The target is a PemK/MazF family toxin of a type II toxin-antitoxin system, from an Alphaproteobacteria bacterium.

Target sequence: MTEDLDSFEEAYAMAKLPPRLTGLPMAVWITPNEGFPHDVRVRVSRIPGGRGRWPDAASVAVRPQPREIATGSLTTADFAAVGRWIDLNRAVIVDYRDGSIDIDEVLQRLARLP

Starting antibody Fv, with VH and VL each numbered sequentially: VH: QVQLVQSGAEVKKPGSSVKVSCKASGYNFDFYSIHWVRQAPGQGLEWIGYIDLQEGNTEYNQKFKDKATITADESTNTAYMELSSLRSEDTAVYYCARGNHHRFYWGQGTLVTVSS VL: DIQMTQSPSTLSASVGDRVTITCSASSSVYTVHWYQQKPGKAPKLLIYTNSKLESGVPARFSGSGSGTEFTLTISSLQPDDFATYYCHQANYLPFTFGQGTKVEVK

A model of the two together, with the target as the first chain:
Amino acid sequence: MTEDLDSFEEAYAMAKLPPRLTGLPMAVWITPNEGFPHDVRVRVSRIPGGRGRWPDAASVAVRPQPREIATGSLTTADFAAVGRWIDLNRAVIVDYRDGSIDIDEVLQRLARLP
Amino acid sequence: QVQLVQSGAEVKKPGSSVKVSCKASGYNFDFYSIHWVRQAPGQGLEWIGYIDLQEGNTEYNQKFKDKATITADESTNTAYMELSSLRSEDTAVYYCARGNHHRFYWGQGTLVTVSS
Amino acid sequence: DIQMTQSPSTLSASVGDRVTITCSASSSVYTVHWYQQKPGKAPKLLIYTNSKLESGVPARFSGSGSGTEFTLTISSLQPDDFATYYCHQANYLPFTFGQGTKVEVK
Repeated sequence: MTEDLDSFEEAYAMAKLPPRLTGLPMAVWITPNEGFPHDVRVRVSRIPGGRGRWPDAASVAVRPQPREIATGSLTTADFAAVGRWIDLNRAVIVDYRDGSIDIDEVLQRLARLP
Repeated sequence: QVQLVQSGAEVKKPGSSVKVSCKASGYNFDFYSIHWVRQAPGQGLEWIGYIDLQEGNTEYNQKFKDKATITADESTNTAYMELSSLRSEDTAVYYCARGNHHRFYWGQGTLVTVSS
Repeated sequence: DIQMTQSPSTLSASVGDRVTITCSASSSVYTVHWYQQKPGKAPKLLIYTNSKLESGVPARFSGSGSGTEFTLTISSLQPDDFATYYCHQANYLPFTFGQGTKVEVK
């Protein structure tokens, strides 16, 4: 299994964060607290810029450390950038997943990559 | 202060259509979905469908896929639901709701009455 | 479709009573949300994700459960709590509500 495909119901629940909000070269999606069976993940577009689409995204585990769900889904440079962004924002991503904050609070707390 | 303000009550004849609006404020509209739910008189709640404002995707309860069309205008922070080929059984209060965390924050409801 | 069945459909209770409402799903779901609705008004969220209390909702409301069985409890019923309560699953399309439980003055 090279990539763990999320259900459409999970995709419905995710929030898209474009490059201007994250400092990443691609769009990413974060998951709200919907009780899905896997641990918290970030979905990462394989298309540069803000035009990435959810079905084409790779999955990256958030904890204990950033990890590609399907090895080789992202370039080394893209995975490294996503990993740094996750490390910077792990608490926000987890709080959103746990349902203690809404996306509006995420947008206030989110740190951009330098 | 999250607000969803719906258009006013409608009285329609069978066979006609109606378009209900749902204007959102107090939150980042583009980051949440808008759901539509109906409640026939004295009955429970029935999910009609939603629109995902970030991706533009819609999903419908199969029961309503030929009845309801859900759209949105991001420039005015307004979602719409059009009901077609109205029948008396379509008489209900129709709610819009914001739901990104599956927590619904509801509009006030729009009564649509279908009578001869 | 996942059917959500609430029990009881109607209950009569007095101020101060402990009220328990159950919601059974026809197959396992991850999360259930609970709403309160008063006549002529929109539903209002009480409990989300099985057991988490929505901001501004009194602490006498609580939720529990997993899999196919979920409960909403009001520890000491107040006059403001006479209303209809709905459970809701939004894990699998189509999203579905329970048929409702009306809590009435005894």

Every structure and effect here is a computed prediction, and no binding has been measured.

We begin with VH Arg103 to Val, in CDR-H3, where the arginine forms a salt bridge with the target's Asp102. This design is predicted to bind much more weakly, and no reliable pose emerges. Valine is short and uncharged, so losing the charge pairing is a plausible cause.

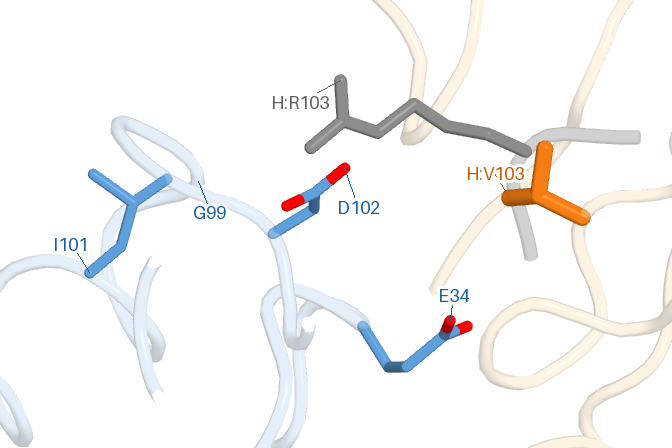
VH Arg103 to Val near target Gly99 and Asp102, with the old side chain gray, the new one orange and target residues blue. Dashes in these pictures mark polar contacts in a single prediction; the text counts only contacts that most of the models share.

Back on the starting antibody, we combine VH Phe31 to Trp, Tyr32 to Arg and Tyr50 to Phe with VL Leu93 to Gly. Phe31 rests against the target's Leu21, Ile103 and Leu107, and Tyr32 against its Ile103 and Asp104. Tyr50 touches target Tyr12, while Leu93 meets target Phe8 and Glu9. The design ranks far worse. Its placement is uncertain, and we cannot single out a mutation.

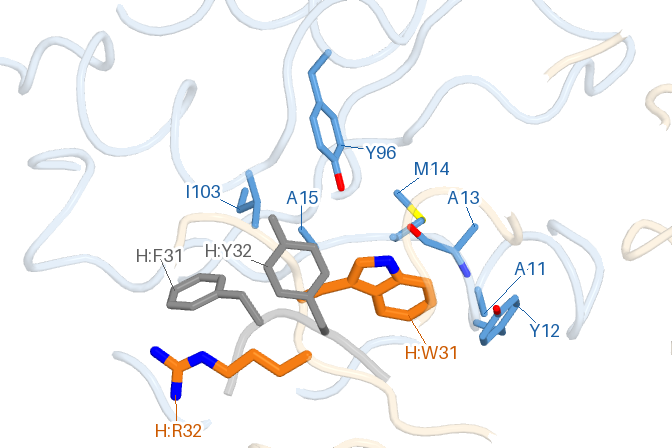
VH Phe31 to Trp and Tyr32 to Arg, overlaid on the earlier pose near target Tyr12, Tyr96 and Ile103.

Now take VL Thr31 to Ser, in CDR-L1, where the threonine leans on the target's Glu34. Predicted binding is stronger. Serine hydrogen-bonds to the Glu34 backbone, and VL Thr49 gains hydrogen bonds to target Asn33. Dropping a methyl group while keeping the hydroxyl may let this polar loop settle closer. This design becomes the current lead.

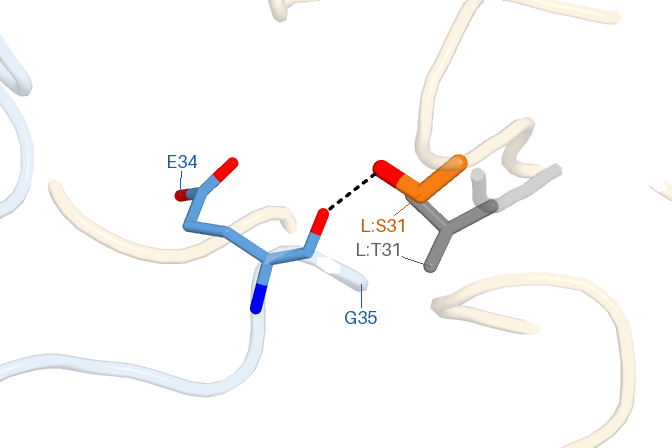
VL Thr31 to Ser beside target Glu34 and Gly35.

Next come VH His101 to Gly and Phe104 to Leu, both in CDR-H3. In the current lead, the histidine only grazes target Ala13, and the phenylalanine makes no lasting contact. The predicted effect is positive, and both mutations carry forward.

Gly101 brushes the target's Tyr12, Ala13 and Glu34, while Leu104 stays out of contact. VH Tyr32 gains a hydrogen bond to the target's Ile103 backbone, and VL Phe95 settles against its Tyr12, although VL Thr49 loses its bond to the Asn33 side chain. Less bulk may help the loop fit, but we cannot divide the credit.

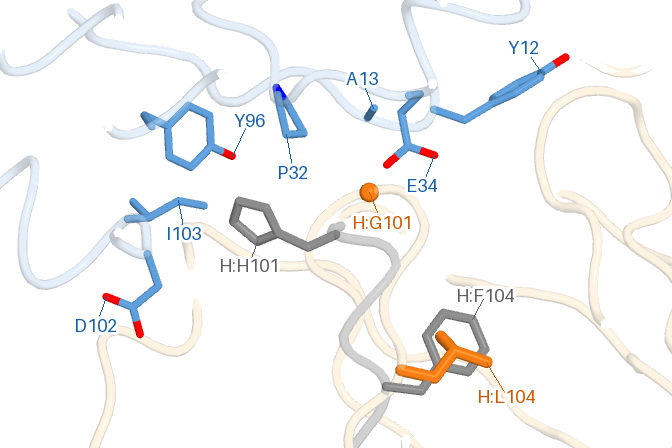
VH His101 to Gly and Phe104 to Leu near target Tyr12, Ala13 and Glu34.

Consider VH Tyr32 to Gln with VL Leu93 to Arg. The tyrosine lies against target Ile103 and hydrogen-bonds to it and Asp104, while the leucine now touches target Tyr12. Predicted binding is far weaker. Arg93 reaches the target's Phe8 and forms a salt bridge with its Glu9, but Gln32 hardly reaches the surface. The new charge pair may not repay the contacts given up.

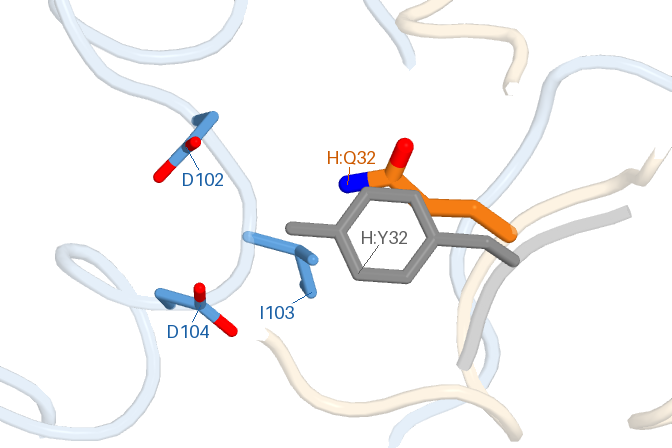
VH Tyr32 to Gln near target Asp102, Ile103 and Asp104.

We turn to VH Asn28 to Thr and Asp52 to Asn. Asn28 hydrogen-bonds to target Asp104 and touches Leu107, whereas Asp52 has no stable contact. The design ranks about the same, and the current lead stays. Threonine preserves the hydrogen bonds and the Leu107 contact, and Asn52 remains uninvolved, which probably explains the tie.

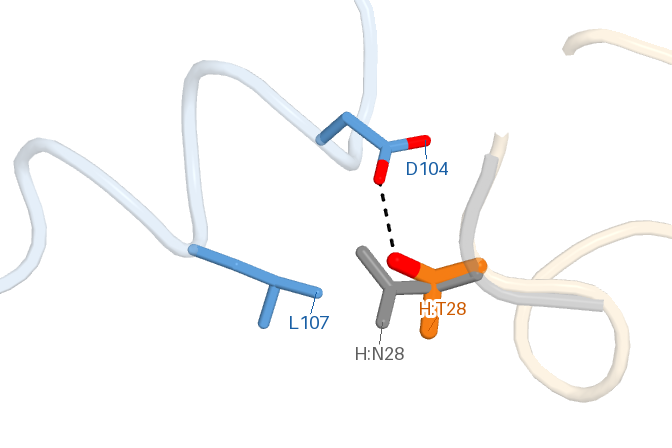
VH Asn28 to Thr beside target Asp104 and Leu107.

Here we combine VH Gln54 to Val and His102 to Phe with VL Tyr92 to Asp and Leu93 to Pro. In that order, the old residues contact the target's Lys16, Glu34, Glu9 and Tyr12, the first two through hydrogen bonds. The predicted effect is strongly negative, with no dependable pose. Lost polar side chains, an acid near target Glu9 and a proline constraining the backbone could each contribute.

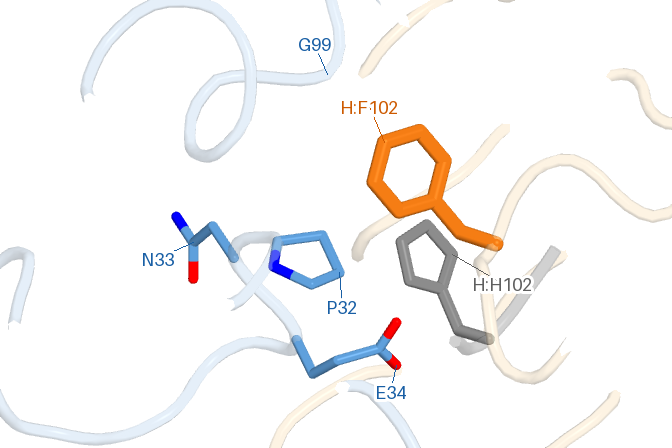
VH His102 to Phe, overlaid on the earlier pose near target Asn33 and Glu34.

The next design pairs VH Glu55 to Gly with VL Tyr30 to Phe. The glutamate lightly touches target Lys16 and Trp29, and the tyrosine covers target Gly35, Phe36 and Pro37. This one ranks much worse. Phe30 covers the same residues, and Gly55 makes no persistent contact. The contacts do little to explain so large a drop, though removing a negative charge near Lys16 might matter.

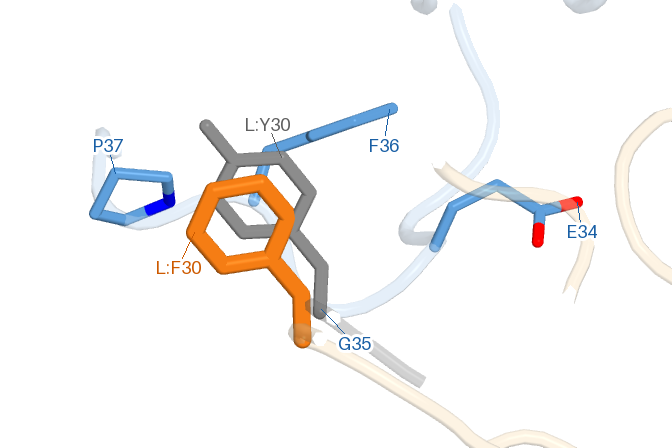
VL Tyr30 to Phe against target Gly35, Phe36 and Pro37.

Now we try VH Gly101 to Asp and Arg103 to Thr. The glycine skims the target's Tyr12, Ala13 and Glu34, and the arginine here hydrogen-bonds to its Gly99 backbone. Predicted binding is much weaker, and the pose is unresolved. Adding an acid and removing a base probably suits this acidic surface poorly.

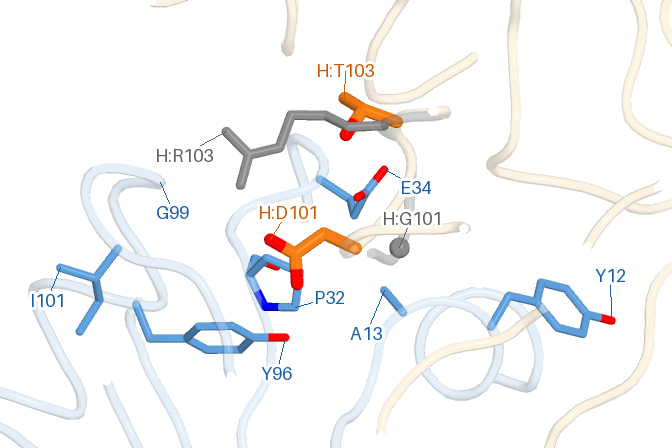
VH Gly101 to Asp and Arg103 to Thr, overlaid on the earlier pose near target Tyr12, Glu34 and Gly99.

What about VH Phe31 to Tyr with Tyr32 to Phe? Phe31 sits on the target's Leu21, Ile103 and Leu107, while Tyr32 hydrogen-bonds to its Ile103 and Asp104. The design is predicted to bind far more weakly, and it cannot be placed with confidence. The swap likely puts a hydroxyl by a hydrophobic patch and removes one from a polar site.

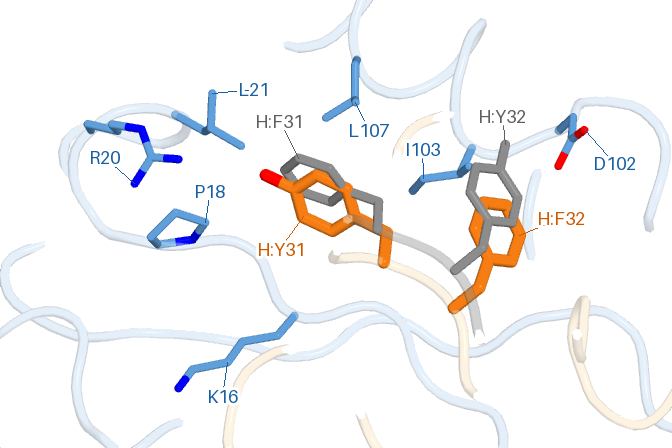
VH Phe31 to Tyr and Tyr32 to Phe near target Leu21, Ile103 and Leu107.

We move to VH His102 to Lys and VL Tyr30 to Gln. The histidine hydrogen-bonds to target Glu34, and the tyrosine lies along the target's Gly35 to Pro37. The predicted effect is sharply negative, again without a trustworthy pose. Lysine might seem a natural partner for Glu34, but its length, or the loss of the VL ring, may outweigh any attraction.

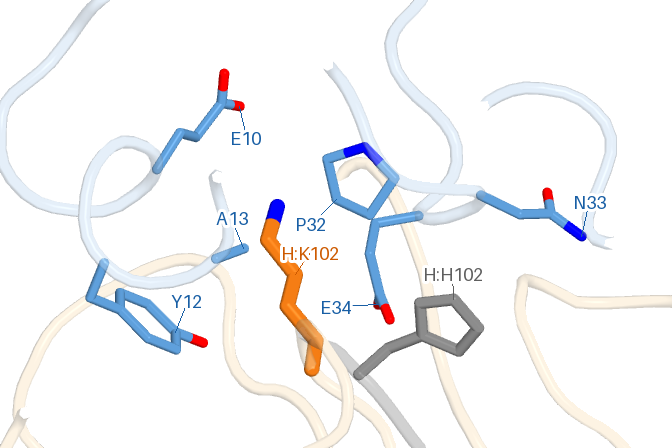
VH His102 to Lys near target Pro32, Asn33 and Glu34.

Then come VL Tyr30 to Met and the framework mutation VL Tyr48 to Trp. Tyr30 spans the target's Gly35 to Pro37, and Tyr48 hydrogen-bonds to its Gly99 backbone. The pair ranks far worse. Met30 reaches only Phe36, and Trp48 touches target Asn33 and Gly99 without the hydrogen bond. VH Tyr32 and Arg103 also lose bonds to the target's backbone, suggesting a wider disturbance.

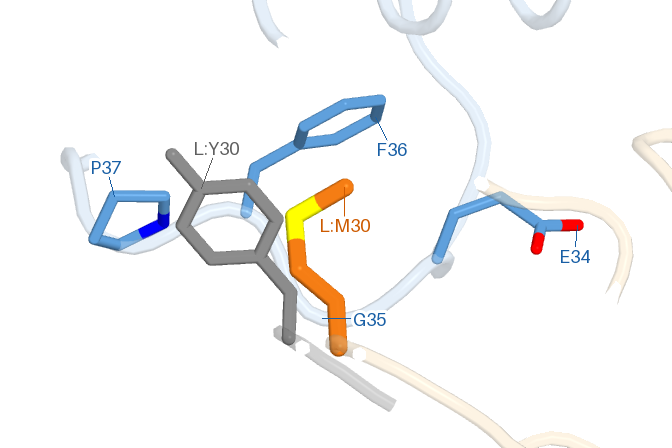
VL Tyr30 to Met beside target Gly35, Phe36 and Pro37.

Our next pair is VH Tyr27 to Phe and VL Leu93 to Ile. The tyrosine just brushes target Asp104, and the leucine rests on target Tyr12. Predicted binding is essentially unchanged, so neither is kept. Both replacements reproduce the old contacts, as we might expect from such similar shapes.

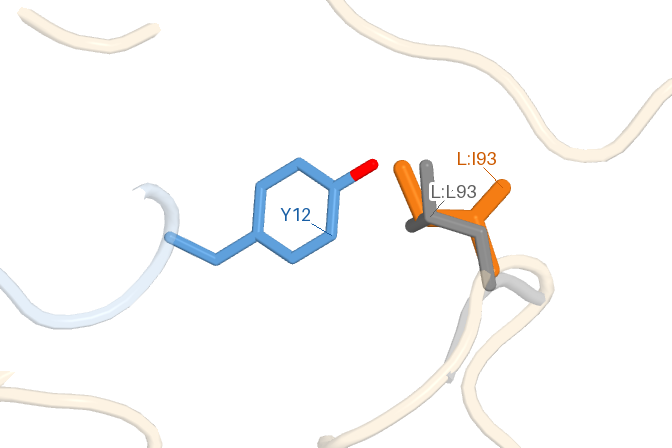
VL Leu93 to Ile against target Tyr12.

Now VH Asn28 to Thr and Asp52 to Asn return, joined by VH Ile34 to Met and His102 to Gly. Asn28 hydrogen-bonds to target Asp104, and His102 to target Glu34, while Ile34 and Asp52 have no regular contact. This design is predicted to bind more tightly, and it becomes the current lead.

Thr28 still holds Asp104, Gly102 keeps a backbone hydrogen bond to Glu34, and Met34 and Asn52 stay off the target. VL Thr49 and Lys52 gain contacts with target Asn33, while VH Arg103 releases target Gly99. Since the returning pair was neutral earlier, we suspect Gly102, Met34 or the combination. Glycine may make room for the target's loop.

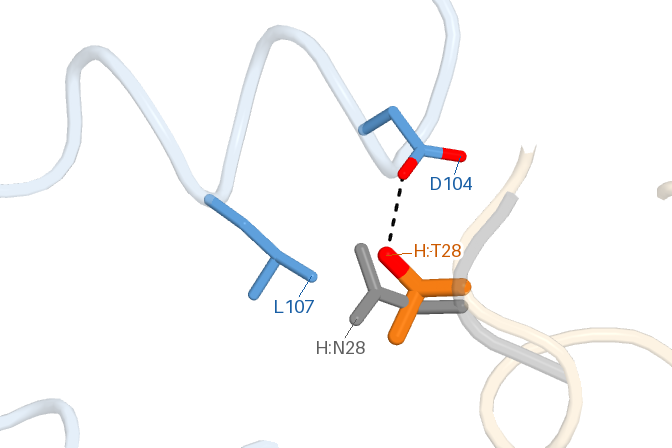
VH Asn28 to Thr next to target Asp104 and Leu107.

From there we test VH Gly102 to Glu, where the glycine's backbone hydrogen-bonds to target Glu34. Predicted binding is much weaker. The new carboxylate sits close to that of Glu34, so repulsion is the likely cause. Hydrogen bonds from VL His33 to Glu34 and from VH Asn100 to target Tyr96 disappear, and new contacts with the target's Tyr12 and Asp102 evidently do not compensate.

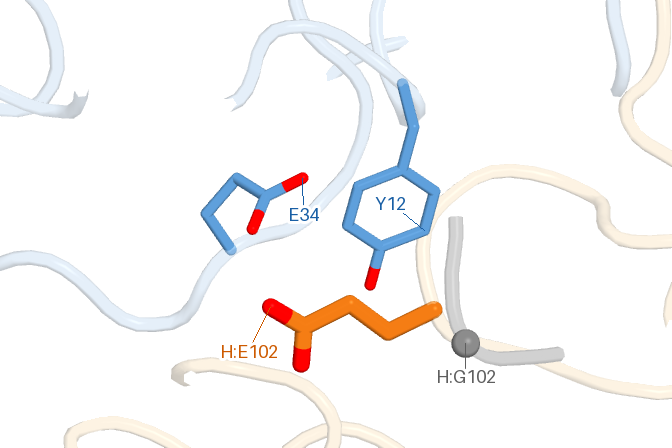
VH Gly102 to Glu near target Tyr12 and Glu34.

The best design overall carries VH Thr28, Met34, Asn52, Gly101, Gly102 and Leu104, plus VL Ser31. It ranks far better than the start, and its interface is predicted with confidence.

Its sequence: VH: QVQLVQSGAEVKKPGSSVKVSCKASGYTFDFYSMHWVRQAPGQGLEWIGYINLQEGNTEYNQKFKDKATITADESTNTAYMELSSLRSEDTAVYYCARGNGGRLYWGQGTLVTVSS VL: DIQMTQSPSTLSASVGDRVTITCSASSSVYSVHWYQQKPGKAPKLLIYTNSKLESGVPARFSGSGSGTEFTLTISSLQPDDFATYYCHQANYLPFTFGQGTKVEVK

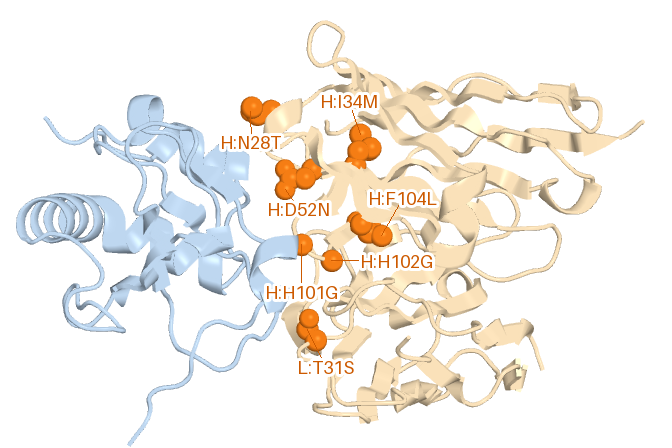
The final complex, with the target pale blue, the binder pale orange and side chains that differ from the start as orange spheres.

So what does this target want? Around its Asn33 and Glu34, the predictions favor compact residues and hydrogen-bonding partners: serine at VL 31, supported by VL His33 and Thr49, and glycine at VH 101 and 102, although those glycines arrived with other mutations.

Elsewhere they favor keeping VH Phe31 on the target's Leu21, Ile103 and Leu107, with VH Tyr32 and either Asn or Thr at VH 28 bonding to its Asp104. VL Tyr30 covers target Gly35 to Pro37, and VL Phe95 with Leu or Ile at VL 93 meets target Tyr12. The polar contacts come from VH Gln54 and Glu55 at target Lys16, VH Asn100 at target Tyr96, and VL Tyr48 at target Gly99.

The predictions argue against an acid beside the target's Glu34 and against shortening VH Arg103, even though it ends without a steady contact. They also discourage replacing the aromatic residues at the interface, though that evidence comes entirely from combined mutations.